# Fitting a nanobody to a phage tail assembly chaperone

The chemical problem at this site is that greasy and charged groups sit close together. The target, phage tail assembly chaperone protein (E, or 41 or 14) from Pseudomonadota, offers helices bearing methionine, leucine and aspartate, next to a short strand and its flanking loops. A binder has to cover nonpolar surface without leaving polar groups buried and unpaired.

Target sequence: MNNNDMPTIELDYPIIRGTGDKAKEIKEFTLRRPMGGDLRGQSLIDISMAKVDALAVVLPRISNPVIHEHEVKNMDAADLMDVGLTIASFFTKAKHQLQAETAAIPTV

Starting nanobody: QVQLQESGGGLVQAGGSLRLSCAASGSVSNILYMGWYRQAPGKQREFVAISGILVDFYAGSVKGRFTISRDNAKNTVYLQMNSLEPEDTAVYYCNVKILHSKYWGQGTQVTVSA

Predicted starting complex, target first:
């Protein structure tokens, strides 16, 4: 229940927004748990395999700060793999998820 | 604090096999994935294999020769490396993702002689 609902992606290759001395780096972002609407039109396997076209649809919907489609398409392959593997962690079966949550919630 | 203990590297002749192990300990609740990267001298670190929740990933150069597996009870990932070739020579790094951070092992040397 703790922070396992919002994993962090630390980018090996930061996203640069803007130009010159006004440029900003996005060095990390968090992911909220995707719902069915966030995944609509996308294969769970394609997301888990870090297919860039699938991530370019899903990542803008669930990232904070928002990571835009064109930024996903320019993301380094290692960072894309981290994203895909991390999103796939939300696809835990209810049985396996319940075991972890039960251990973590003695008095809620 | 997460500690990664790699083992199983060494010197082997071409065509041989090695099995790498990486055990994660410390604050290891919520491991999201575990896997292996490698780095040859003068080259960038490259992906080898990762065990994910739904699927395992393999680099094209190792598919069919390497097999990743996981023992979740022991927080340990294994890499069975068969049909080793001299181009597989590298330092192999364990990689573990826990909720907010990635962790890297110190590396284990694999050397494949012709």
């Amino acid at each position: 229940m703790n922070n396992n609902d919002m994993p962090t992606i630390e980018l090996d290759y930061p996203i640069i927004r803007g130009t010159g001395d006004k440029a900003k780096e996005i060095k990390e972002f968090t992911l909220r748990r995707p719902m069915g609407g966030d995944l609509r039109g996308q294969s769970l396997i394609d997301i888990s395999m870090a297919k860039v076209d699938a991530l370019a649809v899903v990542l803008p919907r669930i990232s904070n700060p928002v990571i835009h489609e064109h930024e996903v398409k320019n993301m380094d392959a290692a960072d894309l793999m981290d994203v895909g593997l991390t999103i796939a962690s939300f696809f835990t079966k209810a049985k396996h998820q319940l075991q972890a949550e039960t251990a973590a919630i003695p008095t809620v | 604090q997460v500690q990664l203990q790699e083992s199983g590297g060494g010197l082997v002749q071409a065509g041989g096999s090695l099995r790498l192990s990486c055990a994660a300990s410390g604050s290891v609740s919520n491991i999201l994935y575990m896997g292996w990267y490698r780095q040859a001298p003068g080259k960038q670190r490259e992906f080898v294999a990762i065990s994910g929740i739904l699927v395992d990933f393999y680099a094209g150069s190792v598919k069919g020769r390497f097999t990743i597996s996981r023992d979740n009870a022991k927080n340990t990932v294994y890499l069975q490396m068969n049909s080793l070739e001299p181009e597989d020579t590298a330092v192999y790094y364990c990689n573990v993702k826990i909720l907010h951070s990635k962790y890297w092992g110190q590396g284990t040397q694999v050397t494949v002689s012709a």

All structures and binding effects here are computed predictions, and none is a laboratory measurement. Residues are numbered sequentially along each chain, without an antibody numbering scheme. Each candidate is built on and compared with the parent sequence, meaning the best design up to that point.

## The helical face and its neighbouring loops

Leu32 to Ile, in the nanobody's CDR1, appears beneficial to predicted binding. Leucine rests against the target's Ser89, while isoleucine reaches both Ser89 and Thr86, and the binder's Lys97 now packs against Thr86 too. Branching closer to the backbone probably suits these small helix residues. Ile32 joins the parent sequence.

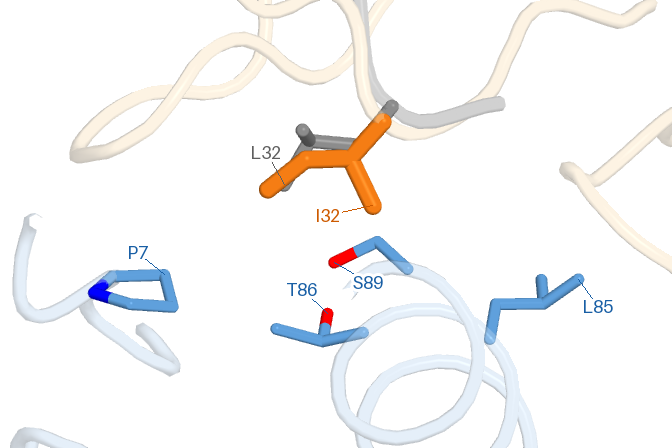
Leu32 to Ile near the target's Thr86 and Ser89, with the old side chain gray, the new one orange and target residues blue. In every panel, a dashed line is a polar contact in that particular model; the discussion ignores those that don't recur across predictions.

Judged against the parent sequence, Asn30 to Tyr, Phe57 to Gln and His100 to Phe together confer greatly diminished binding in the model. Phe57 covers the target's Met49, Met81 and Leu85, whereas glutamine keeps only Met49. Phe100 cannot make the histidine's hydrogen bond to target Thr8, and Tyr30, like the asparagine, hardly meets the target. The pose shifts as well. Lost nonpolar cover and the lost hydrogen bond are both plausible causes, but this candidate cannot separate them.

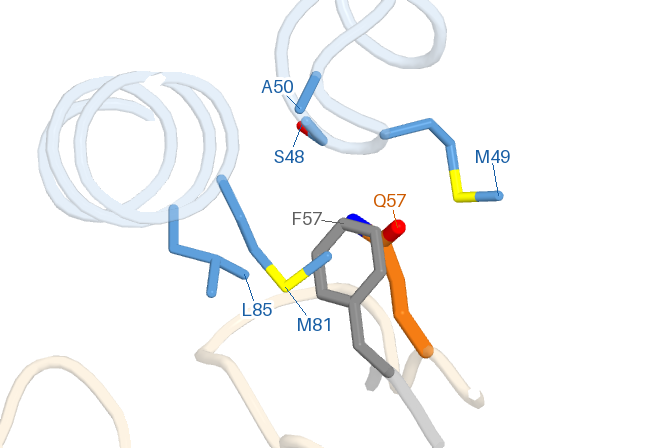
Phe57 to Gln beside the target's Met49, Met81 and Leu85.

For Leu54 to Glu, Lys97 to Arg and Leu99 to Asp combined, the prediction is severely impaired binding. No reliable complex emerges, so only the old contacts can guide us. Leu54 lies against target Phe91, Leu99 lies against Asp5 and Pro7, and Lys97 forms a salt bridge with Asp82. Putting carboxylates at nonpolar contacts could be costly, and arginine may not fit where lysine does, but the blame cannot be divided.

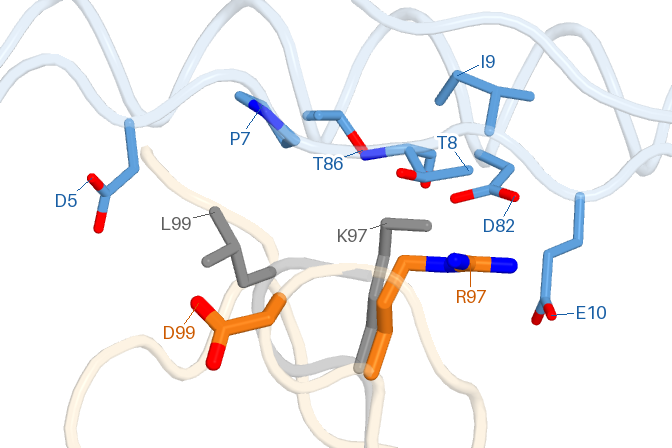
Lys97 to Arg and Leu99 to Asp, overlaid on the parent's pose, with the target's Asp5, Pro7, Thr8 and Asp82.

## The N-terminal strand and the helix patches

If Leu99 to Ala goes ahead, the parent sequence is expected to remain the better binder. Besides packing on the target's Asp5 and Pro7, this CDR3 leucine makes a backbone-to-backbone hydrogen bond with Thr8. Alanine only grazes Pro7 and Thr8, the pose moves, and the binder's Lys102 loses its salt bridge to target Asp12. New contacts from His100 and Leu54 evidently do not compensate.

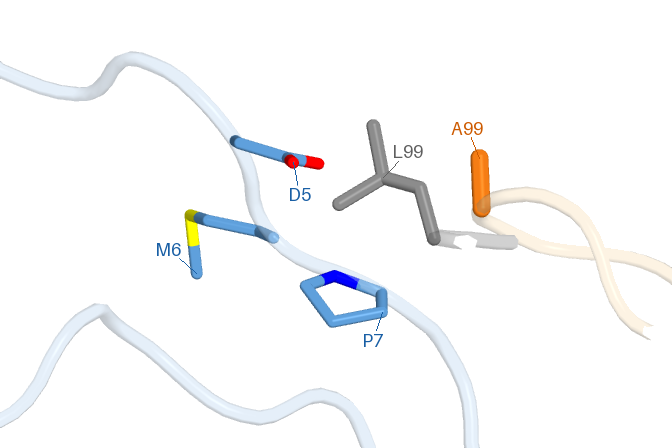
Leu99 to Ala next to the target's Asp5, Met6 and Pro7.

Leu99 to Ser yields a binder predicted to grip the target less firmly than the parent sequence does. Again the packing and the backbone bond to target Thr8 disappear, and the pose changes. The binder's His100 picks up a hydrogen bond to the backbone of Met6, but a small hydroxyl seems a poor substitute for hydrocarbon against a proline ring.

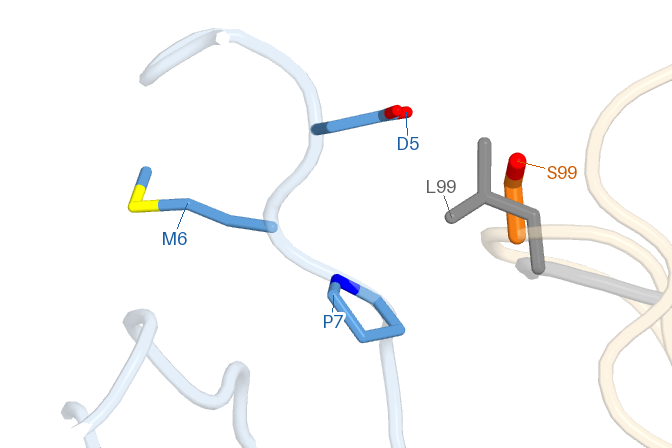
Leu99 to Ser alongside the target's Asp5, Met6 and Pro7.

For Leu54 to Asp, in CDR2, the binding outlook is likely negative. The leucine's contact with target Phe91 gives way to a glancing touch on Thr92, and the neighbouring Val55 comes off target Ser48. A short, charged side chain presumably prefers water to an aromatic ring.

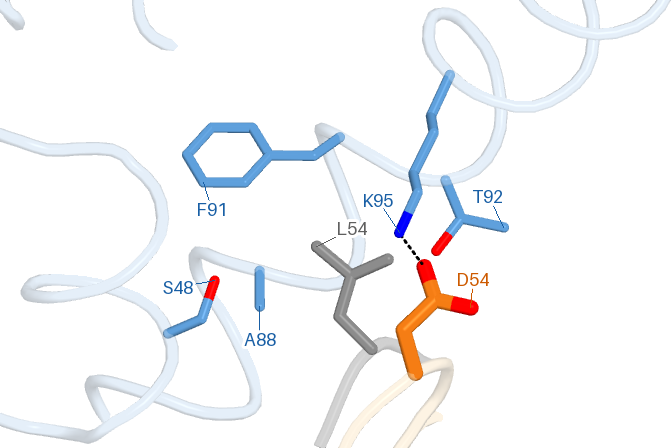
Leu54 to Asp near the target's Ser48, Phe91 and Thr92.

Leu99 to His appears detrimental to modelled binding. Histidine has plenty of bulk, yet it only skims the target's Pro7 and Thr8 and loses the backbone hydrogen bond. Size alone is apparently insufficient here, since a flat, polar ring does not reproduce the leucine's fit.

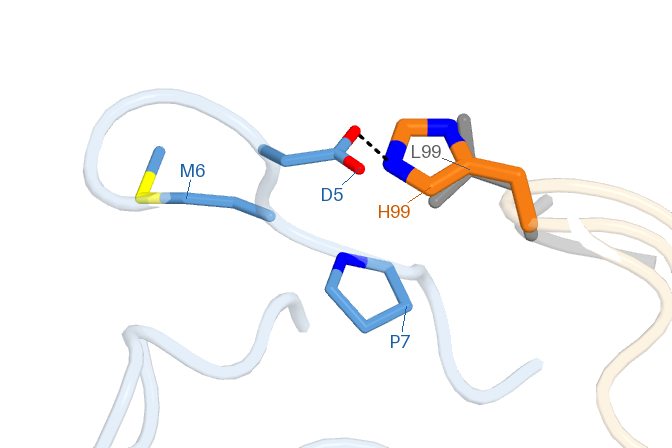
Leu99 to His facing the target's Asp5, Met6 and Pro7.

Compared with the parent sequence, Leu99 to Gly confers much weaker predicted binding. With no side chain, packing on target Pro7 all but vanishes. Both the backbone bond and His100's hydrogen bond to target Thr8 go, and the pose shifts, with His100 now against Met6. Glycine's flexibility may add to the cost of the missing side chain.

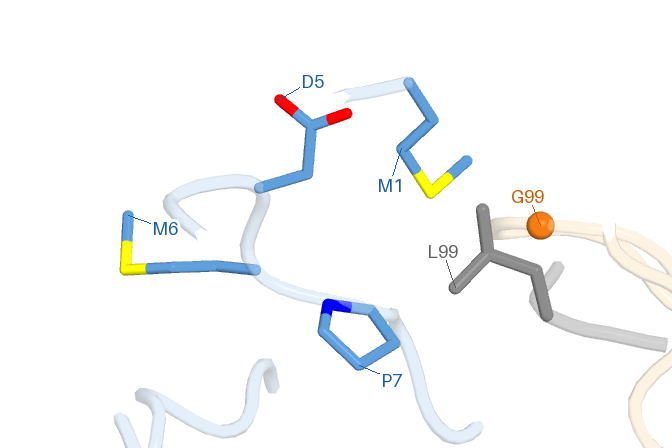
Leu99 to Gly by the target's Met1, Asp5, Met6 and Pro7.

The model's verdict on Lys102 to Ser is strongly impaired binding. This CDR3 lysine forms salt bridges with the target's Asp12 and Asp82, while serine merely brushes Glu10. No other contact changes, which suggests that a long, positive side chain is valuable among these carboxylates.

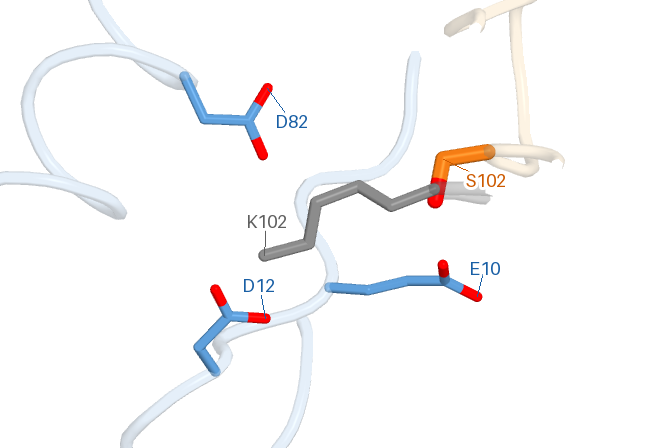
Lys102 to Ser among the target's Glu10, Asp12 and Asp82.

If Leu99 to Pro goes ahead, the parent sequence should be roughly matched in predicted binding. Proline keeps the packing on target Asp5 and Pro7 and the backbone bond to Thr8, although His100 loses its packing on Thr8. Having no amide hydrogen, proline must be bonding through its carbonyl. Its nonpolar ring seems to seat the backbone as well as leucine does, but with no clear gain, Leu99 stays.

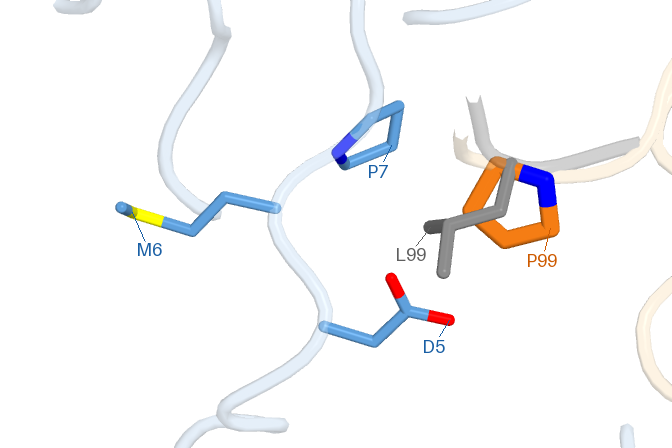
Leu99 to Pro against the target's Asp5, Met6 and Pro7.

## Around the target's Asp82 and Leu85

Tyr33 to Trp, in CDR1, yields a binder expected to hold the target more firmly than the parent sequence does. Both aromatics hydrogen-bond to target Asp82 and pack on Asp82 and Leu85, and the binder's Lys102 actually loses its salt bridge to Asp82. The contacts therefore do not explain the gain, though the larger indole may cover the helix more fully. Trp33 is carried forward.

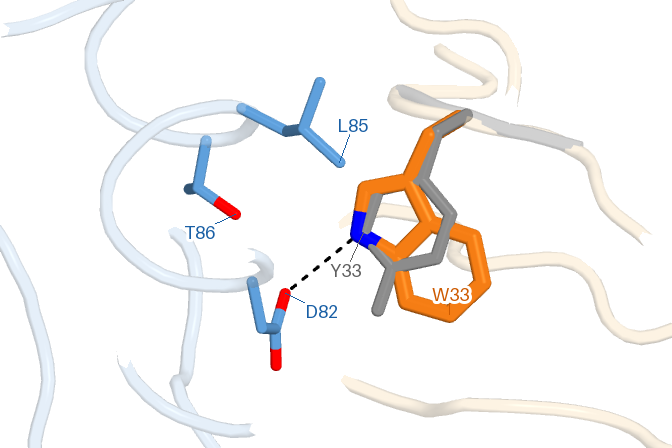
Tyr33 to Trp at the target's Asp82, Leu85 and Thr86, with the old binder overlaid on the new pose.

For Ile50 to Lys, Val55 to Arg and Ser101 to Thr together, the binding outlook is likely very negative. Lys50 still packs on target Leu85 and adds Met81, Arg55 keeps Met49 but loses Ser48, and position 101 remains barely in touch with Glu10. So little lost contact hardly accounts for the drop. My guess is the cost of pressing charges against methionine and leucine, although no mutation is tested alone.

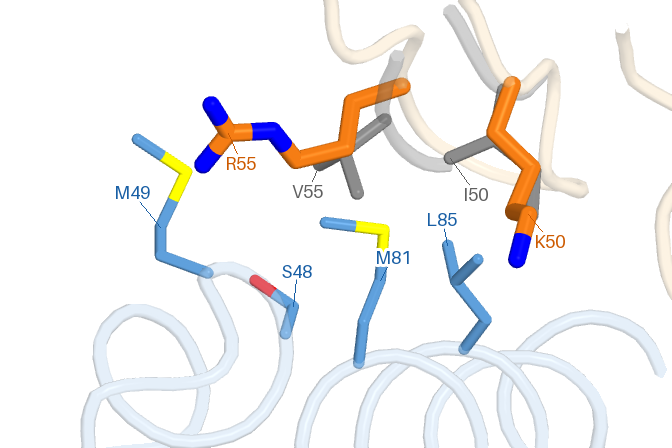
Val55 to Arg and Ile50 to Lys over the target's Ser48, Met49, Met81 and Leu85.

## The rim and centre of the interface

Asn30 to Phe, Leu99 to Ile and Ser101 to His jointly appear beneficial to computed binding. Phe30 packs on the target's Met1 and Gln97, where asparagine made only slight contact. Ile99 gives up Asp5 but preserves the Pro7 packing and the Thr8 backbone bond. His101 hydrogen-bonds to target Glu10, which serine scarcely reached, and Lys102 now packs on Glu10 too. Longer reach at the rim could explain the gain, but the credit belongs to the set, and all three enter the parent sequence.

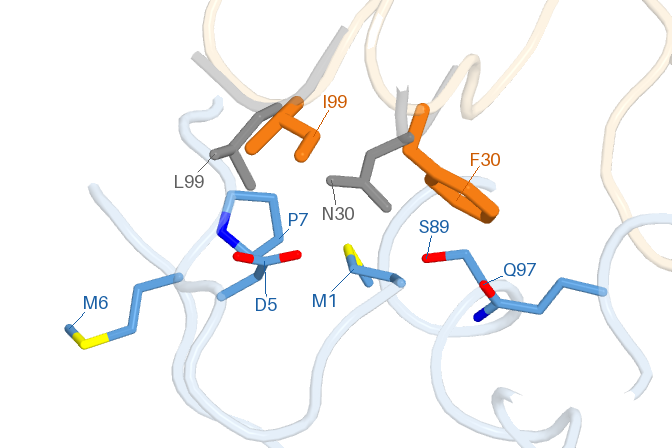
Leu99 to Ile and Asn30 to Phe with the target's Met1, Asp5, Pro7 and Gln97.

Judged against this parent sequence, Trp33 to Asp confers sharply diminished predicted binding. The model finds no dependable pose. Tryptophan donates a hydrogen bond to target Asp82 and covers Leu85. Aspartate would remove that cover and bring like charges together, a plausible double penalty.

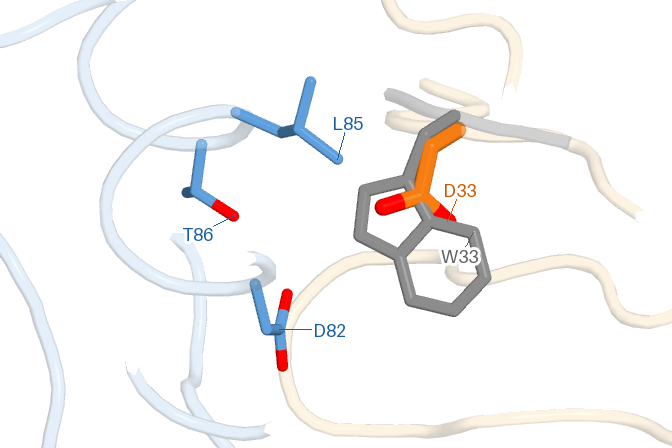
Trp33 to Asp, overlaid on the parent's pose, near the target's Asp82, Leu85 and Thr86.

Modelling Ile53 to Glu, Leu54 to Ile and Lys97 to Pro together gives heavily impaired binding. The complex cannot be placed with confidence. In the parent, Ile53 packs on the target's Ser89 and Thr92, Leu54 on Phe91 and Thr92, and Lys97 links Asp82 to the backbone of Thr8. Proline could make neither of those polar links, though the other mutations may also contribute.

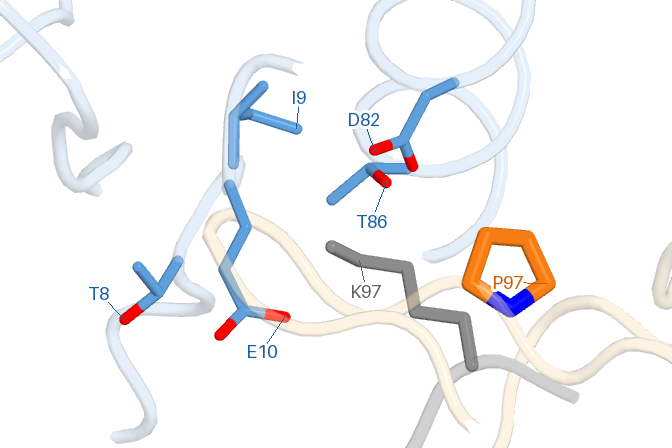
Lys97 to Pro, overlaid on the parent's pose, with the target's Thr8, Asp82 and Thr86.

If Ile32 to Ser goes ahead, the parent sequence is predicted to stay the stronger binder. Isoleucine packs on target Thr86, whereas serine only just reaches Thr86 and Ser89. The binder's Lys97 trades its packing on Asp82 and Thr86 for a hydrogen bond to Thr86, and new contacts from Phe30 and His100 do not make up the difference. Aliphatic bulk at position 32 may help seat that lysine.

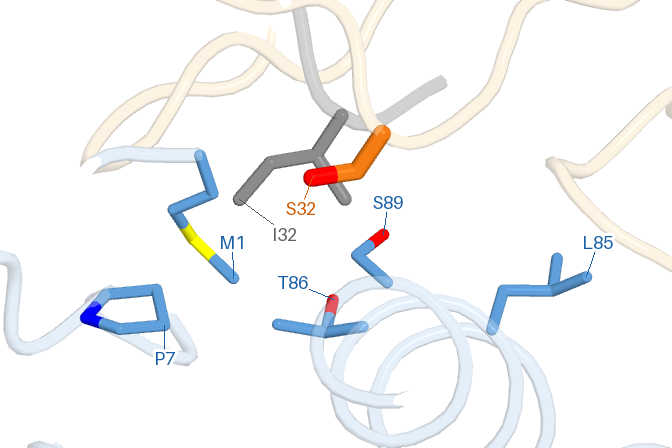
Ile32 to Ser beside the target's Leu85, Thr86 and Ser89.

Lys97 to Glu yields a binder predicted to grip the target far less firmly than the parent sequence does. No trustworthy pose results. Lysine pairs with target Asp82, donates a hydrogen bond to the Thr8 backbone and packs on Thr86. Glutamate would be expected to repel Asp82 and cannot act as that donor.

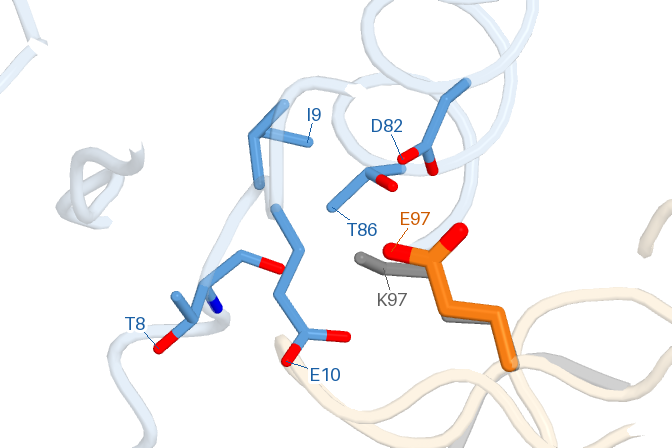
Lys97 to Glu, overlaid on the parent's pose, between the target's Thr8, Asp82 and Thr86.

## What the target wants from a binder

The best design carries Asn30 to Phe, Leu32 to Ile, Tyr33 to Trp, Leu99 to Ile and Ser101 to His. It is predicted to bind far better than the starting nanobody, with a confidently modelled interface.

Final sequence: QVQLQESGGGLVQAGGSLRLSCAASGSVSFIIWMGWYRQAPGKQREFVAISGILVDFYAGSVKGRFTISRDNAKNTVYLQMNSLEPEDTAVYYCNVKIIHHKYWGQGTQVTVSA

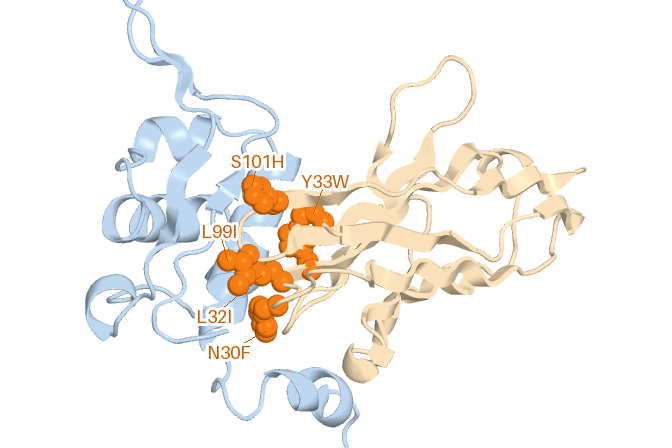
The final complex, with the target pale blue, the binder pale orange and the side chains that differ from the start as orange spheres.

On the helices, the predictions favor nonpolar cover. The binder's Phe47, Ile50, Val55 and Phe57 blanket the target's Met49, Met81 and Leu85, while Ile53 and Leu54 handle Ser89, Phe91 and Thr92. Position 32 does best with isoleucine against Thr86. Position 33 favors a large aromatic that can donate a hydrogen bond to Asp82, with tryptophan ahead of tyrosine.

Along the strand, the predictions favor a nonpolar side chain at binder position 99 that packs on target Pro7 and preserves the backbone bond to Thr8. Leucine, proline and isoleucine all do this. Lys97 and Lys102 supply positive charge for the target's Asp82 and Asp12, and His100 bonds to Thr8. Phe30 and His101 extend the rim, although they are supported only as part of a group.

The things to avoid are acidic residues at binder positions 33, 54 and 97, serine at 32 or 102, and glycine, alanine, serine or histidine at 99. Charged or polar replacements at 50, 55 and 57 also look unfavorable, on the weaker evidence of combined mutations.